User: The target is a DUF4123 domain-containing protein.

Target sequence: MNMDTSNPLPDKLAQPFDTRAGYQAAFSAIISQAGHTLLMCEKDFAEIDLGCKRNFDLLWAFFSQPSPGRLQLLMQDSDYLGRHCPRFMQLYDRFTHLIELRVIPEHLRQWQKGWVVSDHKSYLIRHHYDWYRGELANDPQIVALLRQQFATLWEQSTSSNALQRLDL

Starting minibinder: SREELRRARDFLRRYLGGREERLLEFLAGASVSEYRAFLIFVLPNSSEPAVYDVLEAMFRAIHVNGSIEPGRRILEAVLDVPD

Expert: All structures and binding effects discussed here are computed predictions, not measurements.

User: What do the binder replacements F41L and S47M do?

Expert: F41 rests against target W111, L145 and L146, while loop residue S47 grazes target H128, D130 and W131. The pair is predicted to be neutral, so the start remains the current lead. L41 loses target L146 and M47 settles against H128 and D130, changes that may offset each other.

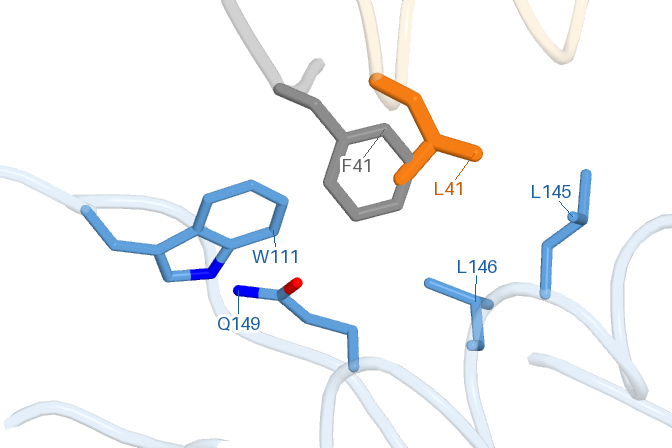
F41L beside target W111, L145, L146 and Q149, with the old side chain gray, the new one orange and target residues blue. Dashes in these pictures mark polar contacts in a single prediction; the discussion ignores those that don't recur across predictions.

User: How about A37L with D53E?

Expert: A37 lightly touches target I142 and L145, and D53 forms a salt bridge with target R133. Predicted affinity is far lower. No reliable binding pose emerges, so the cause is uncertain: leucine may crowd the target helix, or the longer glutamate may misplace its charge.

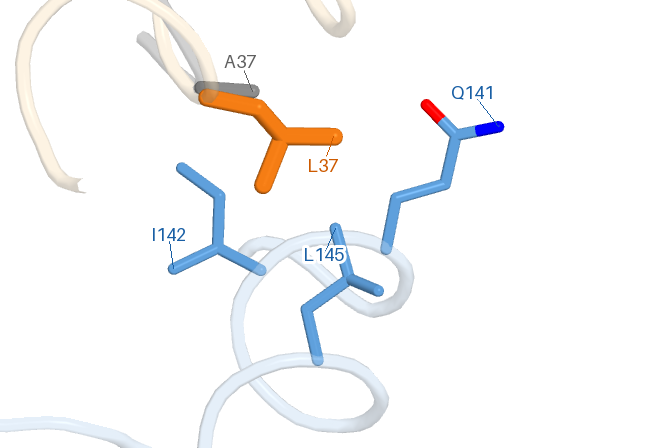
A37L near target Q141, I142 and L145.

User: And N45Q with A50P?

Expert: N45 hydrogen-bonds to the target's Q110 backbone and K113, and leans on Q112. A50 has no lasting target contact. The predicted effect is strongly positive, and this becomes the current lead. The binder shifts, with Q45 bonding to the backbones of target Q110 and Q112 and lying against W111 and K113. Glutamine's extra reach may suit this loop, though P50, still off the target, could help by stiffening the start of its helix.

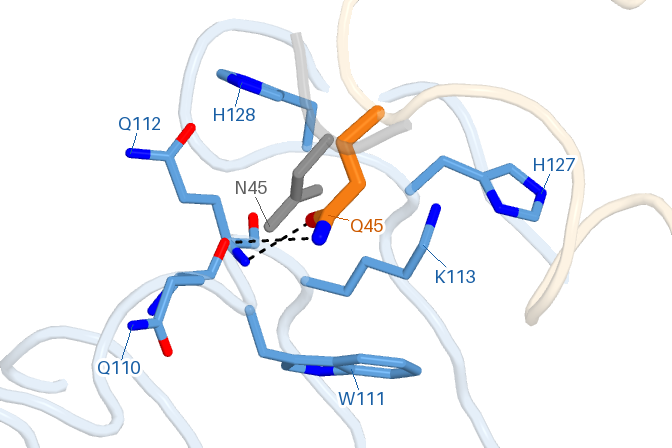
N45Q beside target Q110, W111, Q112 and K113.

User: What happens with A37D and I40S?

Expert: A37 skims target I142 and L145, while I40 nestles against target W111, Y123 and I125. This variant scores far below the current lead and has no dependable pose. Both replacements put polar groups against a hydrophobic surface, which probably offers little in return for the water they shed.

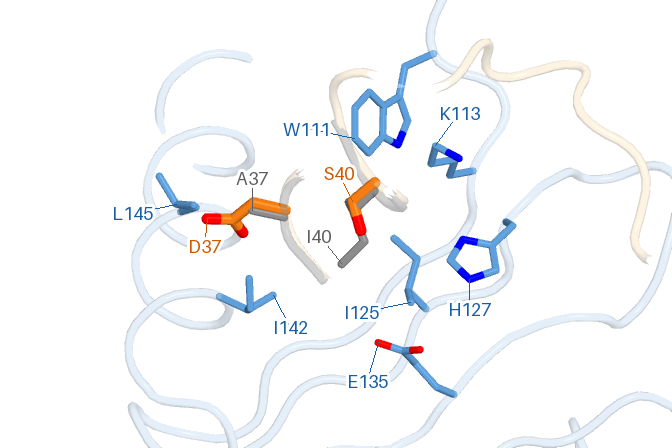
I40S and A37D, overlaid on the earlier pose, near target W111, I125, I142 and L145.

User: What about R36E with E56Q?

Expert: R36 forms a salt bridge with target E135 and touches I142; E56 has no steady partner. The pair is predicted to diminish binding sharply. The binder cannot be placed confidently, but repulsion between E36 and target E135 is a plausible cause.

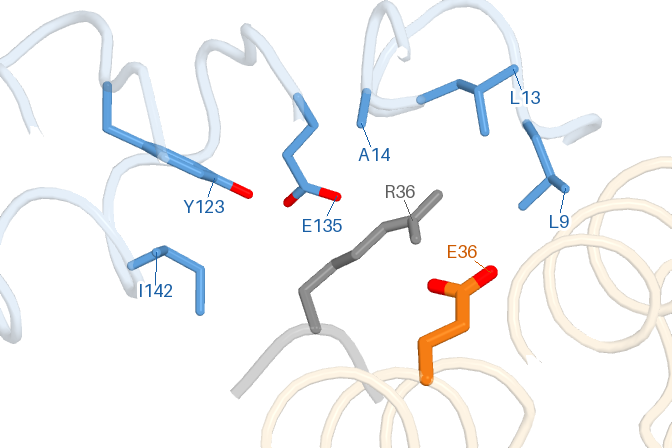
R36E, overlaid on the earlier pose, near target Y123, E135 and I142.

User: How does F41L fare alongside Y52F?

Expert: F41 contacts target W111, L145 and L146, and Y52 lies against target H127 and R133. Predicted affinity is essentially unchanged, and neither replacement is kept. L41 retains only target L145, while F52 keeps both partners, suggesting that the tyrosine hydroxyl is dispensable in this pose.

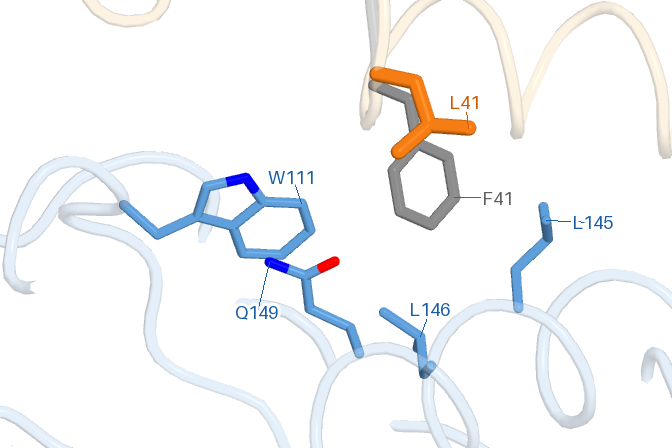
F41L among target W111, L145, L146 and Q149.

User: What comes of Q45N with F59E?

Expert: Q45 holds the backbones of target Q110 and Q112, and F59 brushes target L9. The predicted effect is strongly negative. The pose moves, N45 loses the backbone bond to target Q112, and E59 meets target H127 and forms a salt bridge with R133. That bridge apparently cannot repay the cost of the shorter amide, the lost aromatic ring, or both.

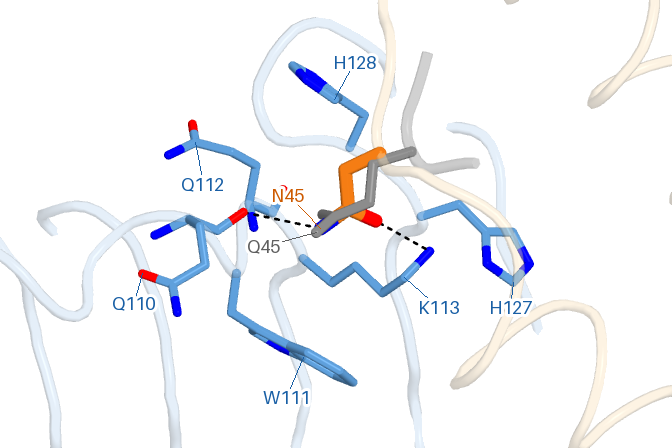
Q45N next to target Q110, W111, Q112 and K113.

User: And S33T with S47A?

Expert: S33 hydrogen-bonds to target D139 and Q141, while S47 just reaches target W131. This variant scores above the current lead and takes its place. T33 keeps the bond to target D139 and fits against D139, Q141 and I142; A47 still only grazes target W131. Threonine's added methyl may supply useful packing, although this trial does not separate the two replacements.

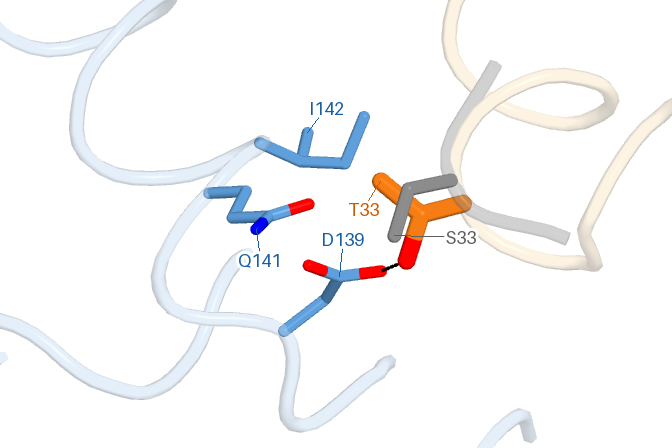
S33T beside target D139, Q141 and I142.

User: What do Q45Y and E48V do?

Expert: Q45 bonds to the target backbone at Q110 and Q112, and E48 rests on target W131. Together the replacements are predicted to be highly deleterious. In a shifted pose, Y45 leaves that loop for target H127, and V48 has no stable contact. Losing the amide's hydrogen bonds probably contributes, as may the lost packing at position 48.

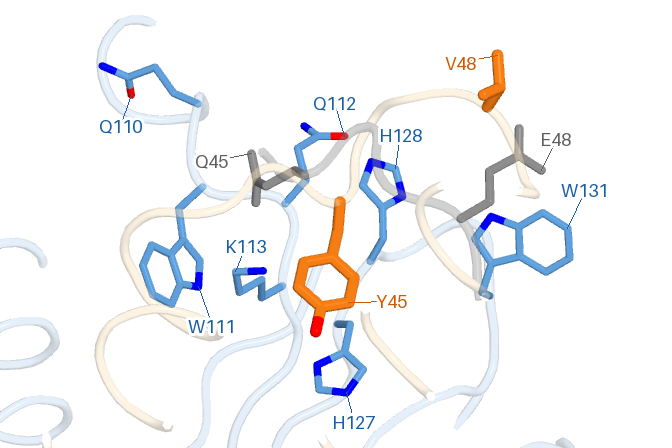
Q45Y and E48V near target Q110, Q112, H127 and W131.

User: How about V32I with T33Y?

Expert: V32 brushes target L9, while T33 bonds to target D139 and touches Q141 and I142. Predicted affinity is lower. I32 finds no steady partner, and Y33 lies along target Q141, I142 and L145 without bonding to D139. The ring likely carries its hydroxyl too far out.

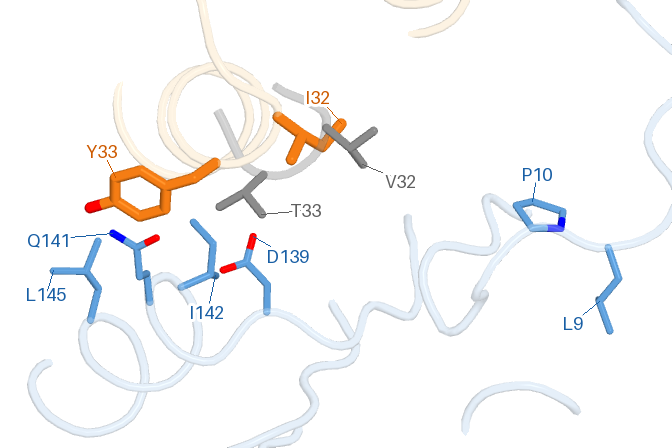
T33Y and V32I near target L9, D139, Q141, I142 and L145.

User: What if T33Y comes with A47L?

Expert: T33 has its hydrogen bond to target D139, and A47 skims target W131. The variant scores far below the current lead. Y33 again loses that bond, L47 remains marginal, and binder R60 picks up target L13. Tyrosine is the shared suspect, but the contacts do not explain the steeper drop.

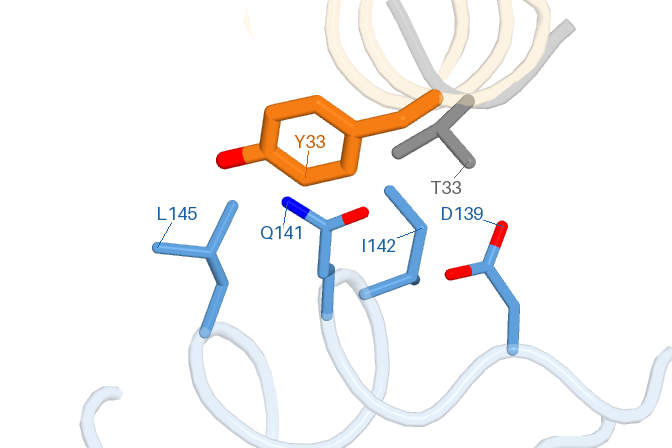
T33Y beside target D139, Q141, I142 and L145.

User: And F41W with E48D?

Expert: F41 sits against target W111, L145 and L146, and E48 against target W131. The predicted effect is neutral, so the current lead stays. W41 trades target W111 for I142 and hydrogen-bonds to Q149, while D48 still reaches target W131. The patch around position 41 seems to accept hydrophobic side chains of several sizes.

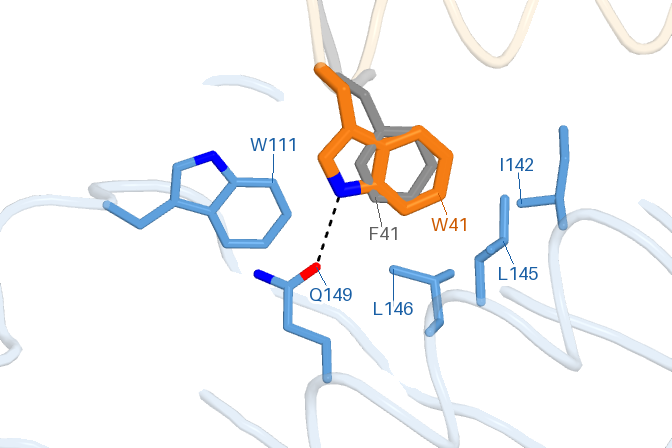
F41W among target W111, I142, L145, L146 and Q149.

User: What about R22E with M58A?

Expert: Neither R22 nor M58 consistently touches the target. The variant scores about level with the current lead and is not carried forward. E22 and A58 also stay off the interface, which probably explains the indifference.

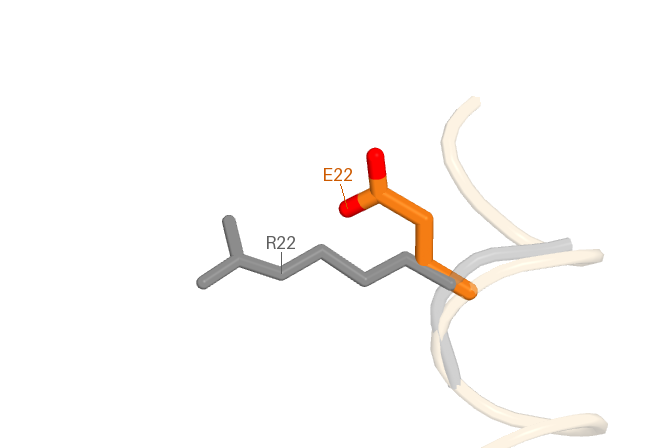
R22E, with no target residue close enough to draw.

User: How do G29I and R36L fare?

Expert: G29 grazes target M1 and N2, and R36 now contacts only target I142. Predicted binding is about the same, so neither is kept. I29 has no lasting contact, while L36 lies against target A14, E135 and I142. Nonpolar packing may therefore serve as well as positive charge here.

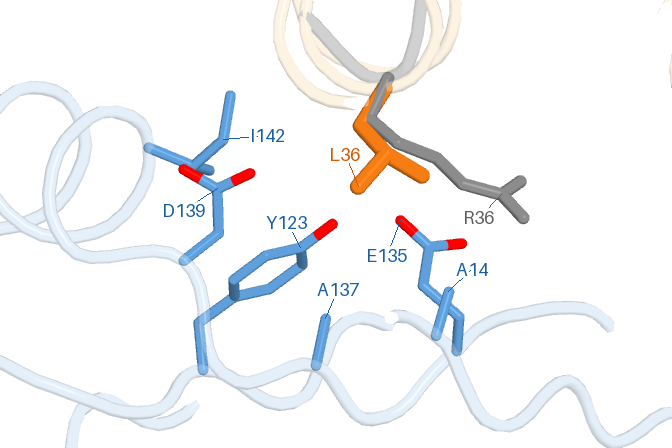
R36L near target A14, E135 and I142.

User: What happens with T33S and Q45N?

Expert: T33 fits against target D139, Q141 and I142, and Q45 bonds to the backbones of target Q110 and Q112. The pair is predicted to diminish binding greatly. The pose shifts; S33 bonds to target D139 and Q141 but loses I142, and N45 gives up the backbone bond to target Q112. P50 and A47 are still present, so they appear insufficient to sustain the earlier gains.

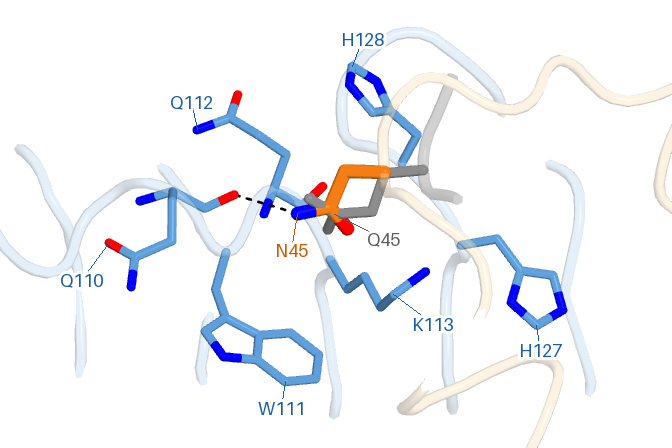
Q45N beside target Q110, W111, Q112 and K113.

User: Which design is best overall?

Expert: The one carrying S33T, N45Q, S47A and A50P. It scores far above the start, with a confidently predicted interface.

Final sequence: SREELRRARDFLRRYLGGREERLLEFLAGASVTEYRAFLIFVLPQSAEPPVYDVLEAMFRAIHVNGSIEPGRRILEAVLDVPD

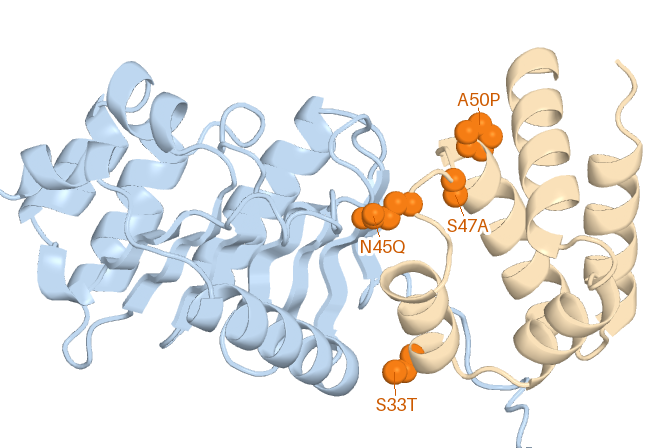
The final complex, with the target pale blue, the binder pale orange and side chains that differ from the start as orange spheres.

User: What does this target want from a binder?

Expert: The predictions favor glutamine at binder position 45, reaching the target backbone at Q110 and Q112, and threonine at 33, combining a hydrogen bond to target D139 with compact packing. They favor hydrophobic side chains at 40 and 41 against target W111, Y123, I125, L145 and L146, with latitude in size at 41. Binder E48, P49, an aromatic ring at 52 and the acidic D53 cover target H127, W131 and R133.

They disfavor bulk or charge at binder position 37, serine at 40, tyrosine at 33, asparagine or tyrosine at 45, and glutamate at 36, where arginine or leucine is tolerated. Because the replacements come in pairs, each of these single-position preferences is an inference.